# Side-chain swaps in a minibinder against glutathione S-transferase

The starting design was a 70-residue minibinder set against a glutathione S-transferase from Actinomycetes.

Target sequence: MTFTADVLVHLCGAEQWAQARRDGAISPADGAEFIHLSSPGQVHLPANRLFRGRRDLVLLHIDPARLDAPVRWEPGVATDPESMLFPHLYGTLPVAAVTRVTAYPPDPDGGFAPIGPAQGPSPEST

Starting design: SREERRARKIVDEFEAEWELLRKEKPLEKFWARELKYSVKYQAKEVEGKYPELYERLLKIIAEIAEALRQ

In silico complex, binder last:
């Protein structure tokens, strides 16, 4: 059970999302075992590390209860501190698990700001 | 120009990230694939505008692609 992540997000390109809608799901990339997800509060970290300058990104908001495959919280990269874990989905991400899609444009300098404060059913500080 | 300085900073950061990734044994293929995609995106953004930056990005793409082929 993950008290701090009642919603997960997946960062991908808009064209990748359009293809996923046609396919019905997103599968792990060729040769990968999992799809990299984030909590809303951490998604700017991979965005700034790997996606700087991309203006074609969307955030897929995911209801974890709609996932069929296990989610494991693991370091995102080898150099991440052990307290900085990211949710990895070991299987496919069905389109039906995506409840909302929002644009995630960079700032003018190409960097990504944290997404705004969580609204609605956030469990306050836990 | 401001646009060129921004693009140069992004290219510098991609080079730095690739230098870190390429030293890991074994290569973290997930991160290398994601980085290659973003570098390709930036290459299209600077193509025809900043030839030095474009050539640096193409070099990164080729190096990542070769590393992924092992």
């Amino acid at each position: 059970m993950t008290f701090t992540a009642d919603v997960l997000v997946h960062l991908c390109g808009a064209e990748q999302w359009a293809q996923a809608r046609r396919d019905g799901a997103i599968s792990p990339a060729d040769g990968a075992e999992f799809i990299h997800l984030s909590s809303p509060g951490q998604v700017h970290l991979p965005a700034n590390r790997l996606f700087r300058g991309r203006r074609d990104l969307v955030l897929l908001h995911i209801d974890p209860a709609r996932l069929d495959a296990p989610v494991r919280w693991e370091p995102g990269v080898a150099t991440d501190p052990e307290s900085m874990l990211f949710p990895h989905l070991y299987g496919t991400l069905p389109v039906a698990a995506v409840t909302r899609v929002t644009a995630y444009p960079p700032d003018p300098d190409g960097g990504f700001a944290p997404i705004g404060p969580a609204q609605g059913p956030s469990p306050e500080s836990t | 120009s401001r646009e060129e300085r921004r693009a140069r900073k992004i290219v510098d950061e991609f080079e730095a990230e690739w230098e870190l990734l390429r030293k890991e044994k074994p290569l973290e293929k997930f991160w290398a694939r994601e980085l290659k995609y973003s570098v390709k995106y930036q290459a299209k953004e600077v193509e025809g505008k900043y030839p030095e930056l474009y050539e640096r990005l193409l070099k990164i793409i080729a190096e990542i692609a070769e590393a992924l082929r092992q």

Every structure here was computer-generated, and every effect on binding was predicted from those models rather than measured.

On the binder's first helix, Arg6 lay against target Asp109, Ile10 and Glu13 against target Arg52, and Glu17 against target Arg49. On its second, Phe30, Trp31, Glu34 and Leu35 covered the target patch around His36, Leu50 and Phe51, while Ser38, Tyr41 and Glu45 followed the target chain from Leu50 to Asp56. Each step altered the incumbent, the best binder up to that point.

## Step 1

Serine went in place of Phe14, which only grazed target Leu50 and Arg52. This binder was predicted to underperform the incumbent and was dropped. It could not be placed reliably on the target; the ring may have supported the interface more than its light contact suggested.

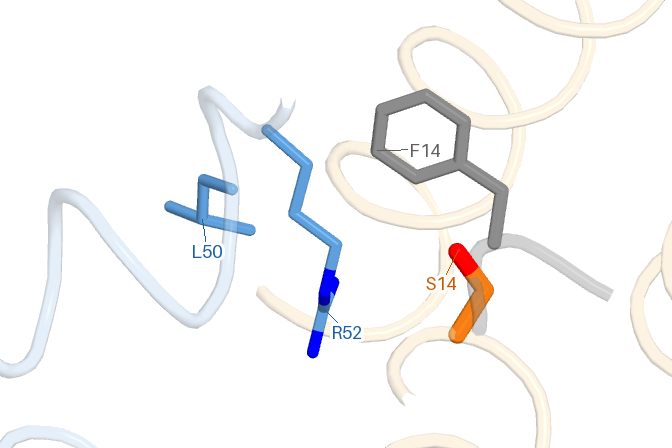
Serine in place of Phe14 near target Leu50 and Arg52, with the old side chain gray, the new one orange and target residues blue. Only one of the repeated predictions is pictured each time, with dashes for its possible hydrogen bonds; the description keeps to bonds found in a majority of the models.

## Step 2

Aspartate went in place of Arg6, which sat near the like charge of target Arg55, and histidine in place of Tyr41, which rested on target Arg54 and Asp56. The model indicated impaired binding, so the incumbent stayed. With two swaps and no dependable structure, the cause was unresolved.

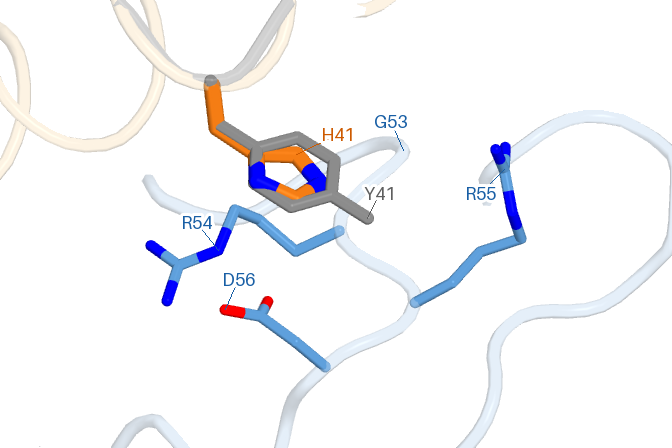
Histidine in place of Tyr41, overlaid on the incumbent's pose beside target Gly53 to Asp56.

## Step 3

Glutamine went in place of Trp31, which touched target His36, Leu50, Gly76 and Val77 and hydrogen-bonded to the Gly76 backbone. Given this swap, the binder was predicted to bind far worse, and it was set aside. Its position was uncertain, but in this design glutamine apparently could not stand in for the ring.

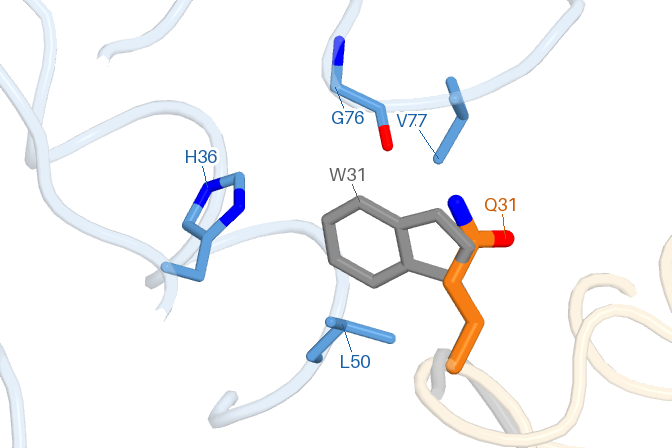
Glutamine in place of Trp31, overlaid on the incumbent's pose among target His36, Leu50, Gly76 and Val77.

## Step 4

This step put tryptophan in place of Phe14, at the edge of target Leu50 and Arg52, and lysine in place of Glu45, the salt-bridge partner of target Arg55. The binder was expected to bind less tightly and was not kept. No clear arrangement emerged; crowding by the larger ring and repulsion between lysine and arginine were both plausible.

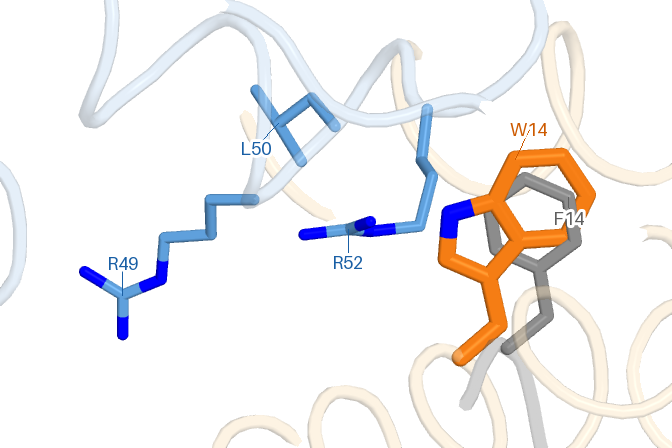
Tryptophan in place of Phe14, near target Arg49, Leu50 and Arg52.

## Step 5

Arginine went in place of Phe30, which leaned on target His36, and isoleucine in place of Glu45, which paired with target Arg55. The variant probably bound far less strongly, by the model's estimate, and was discarded. Isoleucine cannot form a salt bridge, but without a trustworthy structure or separate tests, neither swap could be blamed.

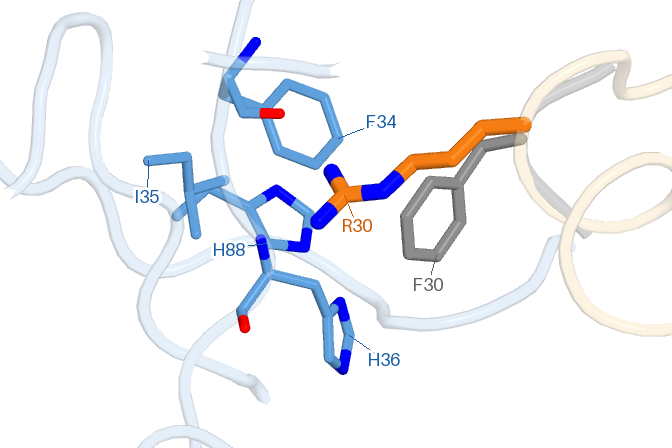
Arginine in place of Phe30, overlaid on the incumbent's pose near target Phe34, Ile35, His36 and His88.

## Step 6

Histidine in place of Tyr41 was tried alone. The tyrosine lay across target Arg54 and Asp56 and hydrogen-bonded to the target's Arg55 backbone. The swap yielded a far weaker predicted grip and was rejected. No settled pose resulted, though histidine was perhaps too short to reach that backbone. The milder loss in step 2 hinted that aspartate at binder position 6 had helped.

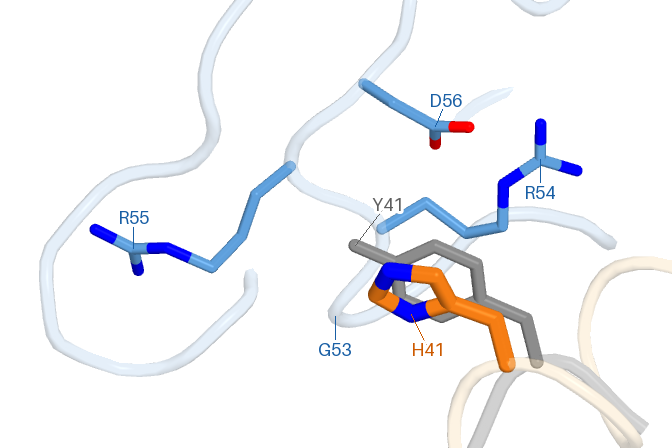
Histidine in place of Tyr41, beside target Gly53 to Asp56.

## Step 7

Glutamate went in place of Tyr37, which just brushed target Arg54. This binder was predicted to outbind the incumbent by a wide margin and replaced it. Glu37 also scarcely reached that arginine, so direct contacts did not explain the gain. A negative charge may have suited the arginine-rich target loop from a distance.

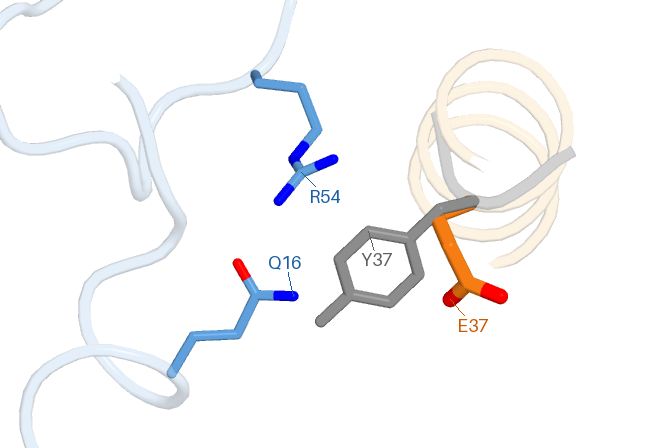
Glutamate in place of Tyr37, with target Gln16 and Arg54.

## Step 8

Aspartate went in place of Glu17, now salt-bridged to target Arg49, and serine in place of Tyr41, which spanned target Arg54 to Asp56. Modelling showed greatly impaired binding, and the incumbent held. The variant had no convincing placement; either shortened side chain might have fallen short of its partners.

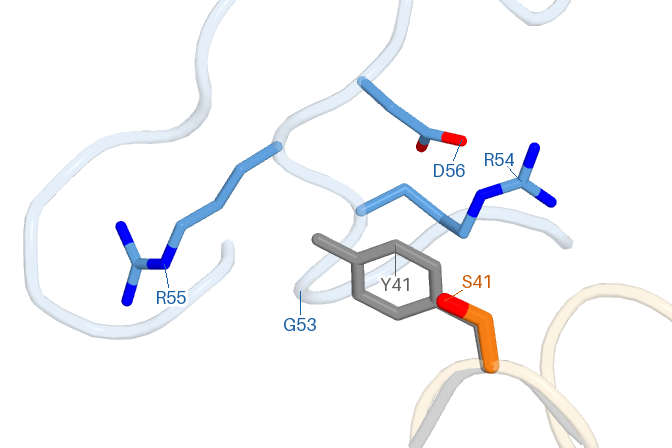
Serine in place of Tyr41, overlaid on the incumbent's pose beside target Gly53 to Asp56.

## Step 9

Methionine went in place of Glu34, which touched target Phe51, and tryptophan in place of Ser38, which hydrogen-bonded to the target's Leu50 backbone and Arg54. Given both, the binder was predicted to bind far worse and was dropped. Its pose was unresolved. Tryptophan may have overfilled a snug polar site, although methionine's share was unknown.

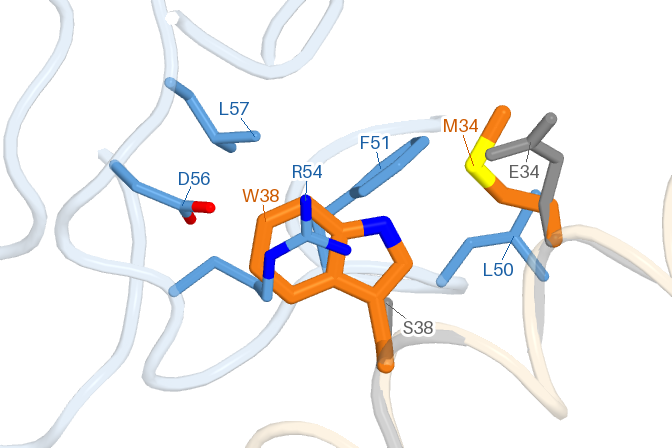
Tryptophan in place of Ser38 and methionine in place of Glu34, overlaid on the incumbent's pose near target Leu50, Phe51 and Arg54.

## Step 10

Tryptophan went in place of Tyr41, still lying on target Arg54 and Asp56. The binder was expected to bind much less tightly and was not retained. Trp41 met target Gly53, Arg54 and Arg55, but lacked the Asp56 contact and the backbone hydrogen bond. Those losses apparently outweighed a salt bridge gained between binder Glu45 and target Arg55.

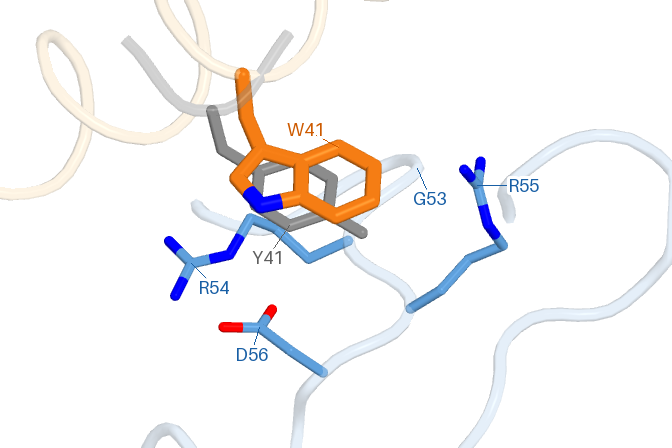
Tryptophan in place of Tyr41, beside target Gly53 to Asp56.

## Step 11

Isoleucine went in place of Arg6, which touched target Asp109, hydrogen-bonded to the target's Pro108 backbone and lay near target Arg55. The variant was computed to bind more strongly and became the incumbent. Ile6 kept only the Asp109 contact, so relief from charge repulsion was probably worth more than the hydrogen bond.

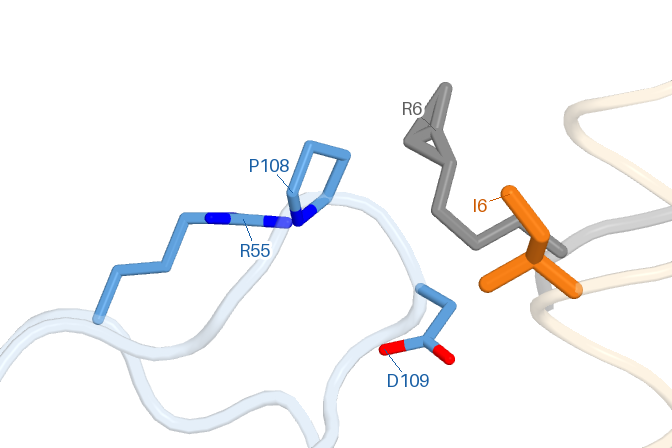
Isoleucine in place of Arg6, with target Arg55, Pro108 and Asp109.

## Step 12

Arginine went in place of Lys29, which had no lasting contact with the target. The modelled grip was about as firm as before, and the incumbent stayed. Arg29 likewise found no steady partner, and binder Arg33 lost its hydrogen bond to the target's Asp30 backbone at little apparent cost.

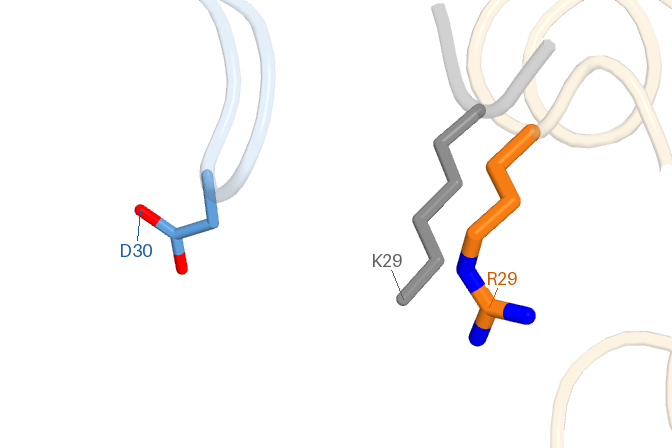
Arginine in place of Lys29, with target Asp30.

## Step 13

Arginine in place of the unengaged Lys29 returned, together with glycine in place of Phe30, which rested on target His36. This binder was predicted to far outbind the incumbent, and both swaps were carried forward.

Arg29 now hydrogen-bonded to the target's Asp30 backbone, as binder Arg33 had before, and touched target Gly31. Gly30 skimmed target Ala29 and Ala32, while binder Glu24 reached target Thr79 and binder Glu28 reached target Phe34. Since arginine alone had made little difference, the gain apparently needed glycine, alone or in partnership. Removing the ring plausibly let its neighbours settle closer.

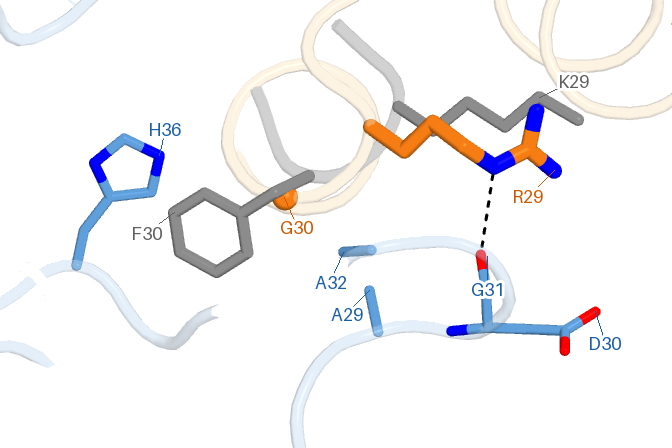
Arginine in place of Lys29 and glycine in place of Phe30, with target Ala29 to Ala32 and His36.

## Step 14

Tryptophan went in place of Glu13, which lay along target Arg52. The model reported essentially unaltered binding, and the swap was not adopted. Trp13 rested on the same arginine, suggesting that either side chain could supply this contact.

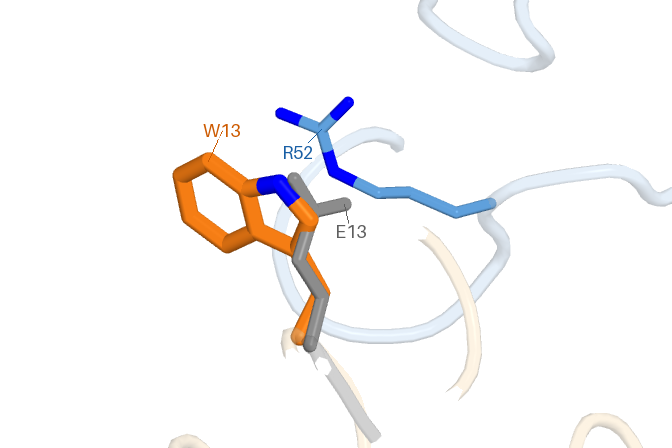
Tryptophan in place of Glu13, with target Arg52.

## Step 15

Glutamine went in place of Glu28, a binder loop residue that touched target Phe34, His36 and Val77 and hydrogen-bonded to that histidine. Given this swap, the binder was predicted to bind worse, so glutamate stayed. Gln28 bonded to the target's Gly76 backbone instead, and binder Trp31 lost its own hydrogen bond to target His36. Disruption around the histidine probably outweighed a regained salt bridge from binder Glu45 to target Arg55.

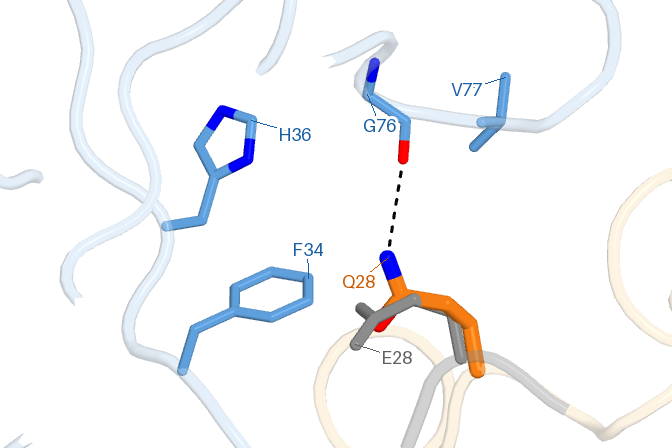
Glutamine in place of Glu28, with target Phe34, His36, Gly76 and Val77.

## Step 16

Leucine went in place of Tyr41, the binder's link to target Arg54, Arg55 and Asp56. This yielded a much looser predicted grip and was rejected. Leu41 touched only Arg54, and the binder's Glu24 and Glu28 lost contact with target Thr79 and Val77, respectively. Hydrophobic bulk seemed a poor substitute for tyrosine's reach and hydroxyl.

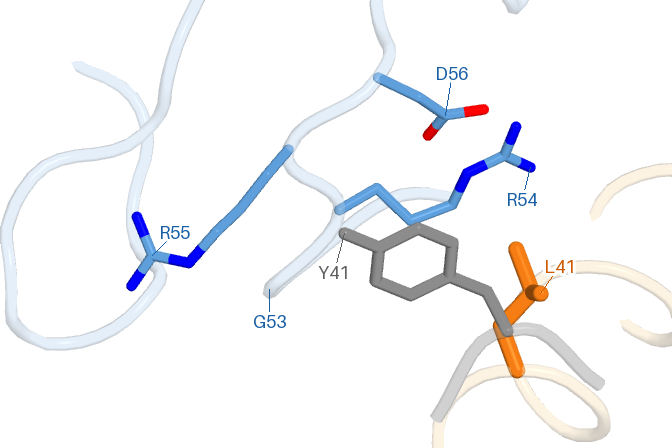
Leucine in place of Tyr41, beside target Gly53 to Asp56.

## Step 17

Lysine went in place of Glu17, which paired with target Arg49, and arginine in place of Tyr41, which bonded to the target's Arg55 backbone. This binder was predicted to fall far behind the incumbent and was discarded. It could not be positioned with confidence. Both swaps brought positive charge toward target arginines, so either may have been repelled.

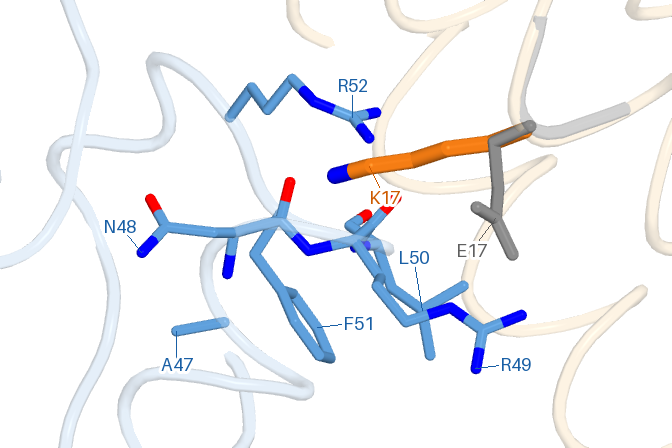
Lysine in place of Glu17, overlaid on the incumbent's pose beside target Ala47 to Arg52.

## Step 18

Glutamine went in place of Glu24, a loop residue contacting target Val77, Ala78 and Thr79, and serine in place of Trp31, nestled among target His36, Arg49, Leu50, Gly76 and Val77. Computed binding was about unchanged, and the incumbent remained.

Gln24 touched only target Ala78. Ser31 kept a hydrogen bond to target His36 and contact with target Leu50, which binder Glu17 now also reached. The contacts did not fully explain the contrast with step 3; the remodelled surroundings or the accompanying swap may have compensated.

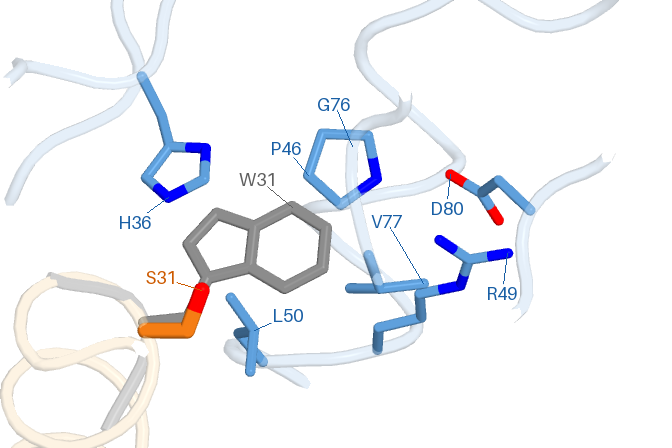
Serine in place of Trp31, with target His36, Arg49, Leu50, Gly76 and Val77.

## Step 19

Aspartate went in place of Glu28, which met target Phe34, His36 and Val77. The binder was expected to bind about as tightly, and the incumbent was kept. Asp28 retained only the histidine contact, including its hydrogen bond, while binder Glu24 let go of target Val77 and Thr79. Together with step 15, this suggested that a carboxylate facing the histidine mattered more than side-chain length.

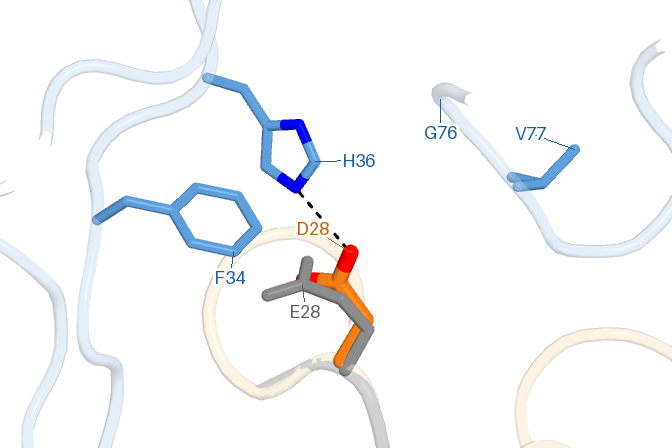
Aspartate in place of Glu28, with target Phe34, His36, Gly76 and Val77.

## The final design and what the target wants

The best design came from step 13 and was predicted to bind far better than the start, with a confidently modelled interface. It carried isoleucine in place of Arg6, arginine in place of Lys29, glycine in place of Phe30 and glutamate in place of Tyr37.

Final design: SREERIARKIVDEFEAEWELLRKEKPLERGWARELKESVKYQAKEVEGKYPELYERLLKIIAEIAEALRQ

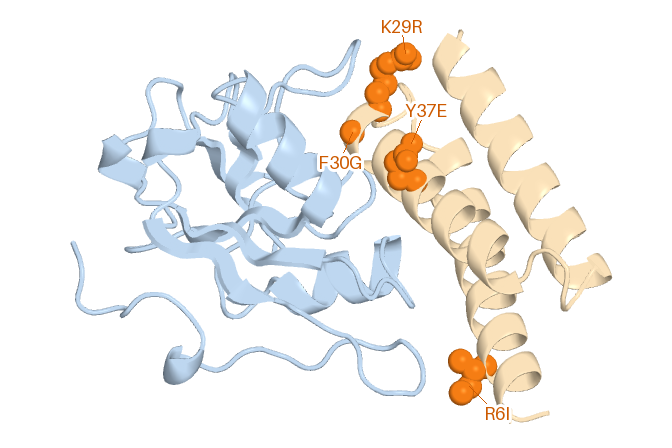
The final complex, with the target pale blue, the binder pale orange and side chains that differ from the start as orange spheres.

Along the target's arginine-rich stretch from Arg49 to Asp56, the predictions favored tyrosine at binder position 41, whose ring and backbone hydrogen bond no tested replacement matched. They also favored glutamate at 37, uncharged isoleucine at 6 and phenylalanine at 14. Keeping the binder's acidic Glu17 and small, polar Ser38 looked prudent, though that evidence came only from paired swaps.

Around target Asp30 and His36, the predictions favored an acid at binder position 28 and glycine at 30 alongside arginine at 29. Binder position 13 tolerated tryptophan. Position 31 accepted serine in a later, paired swap, but not glutamine in the starting design.

The predictions argued against replacing the binder's Tyr41 or neutralizing its Glu28 and, more tentatively, against bulk at positions 30 and 38 or positive charge facing the target's arginines.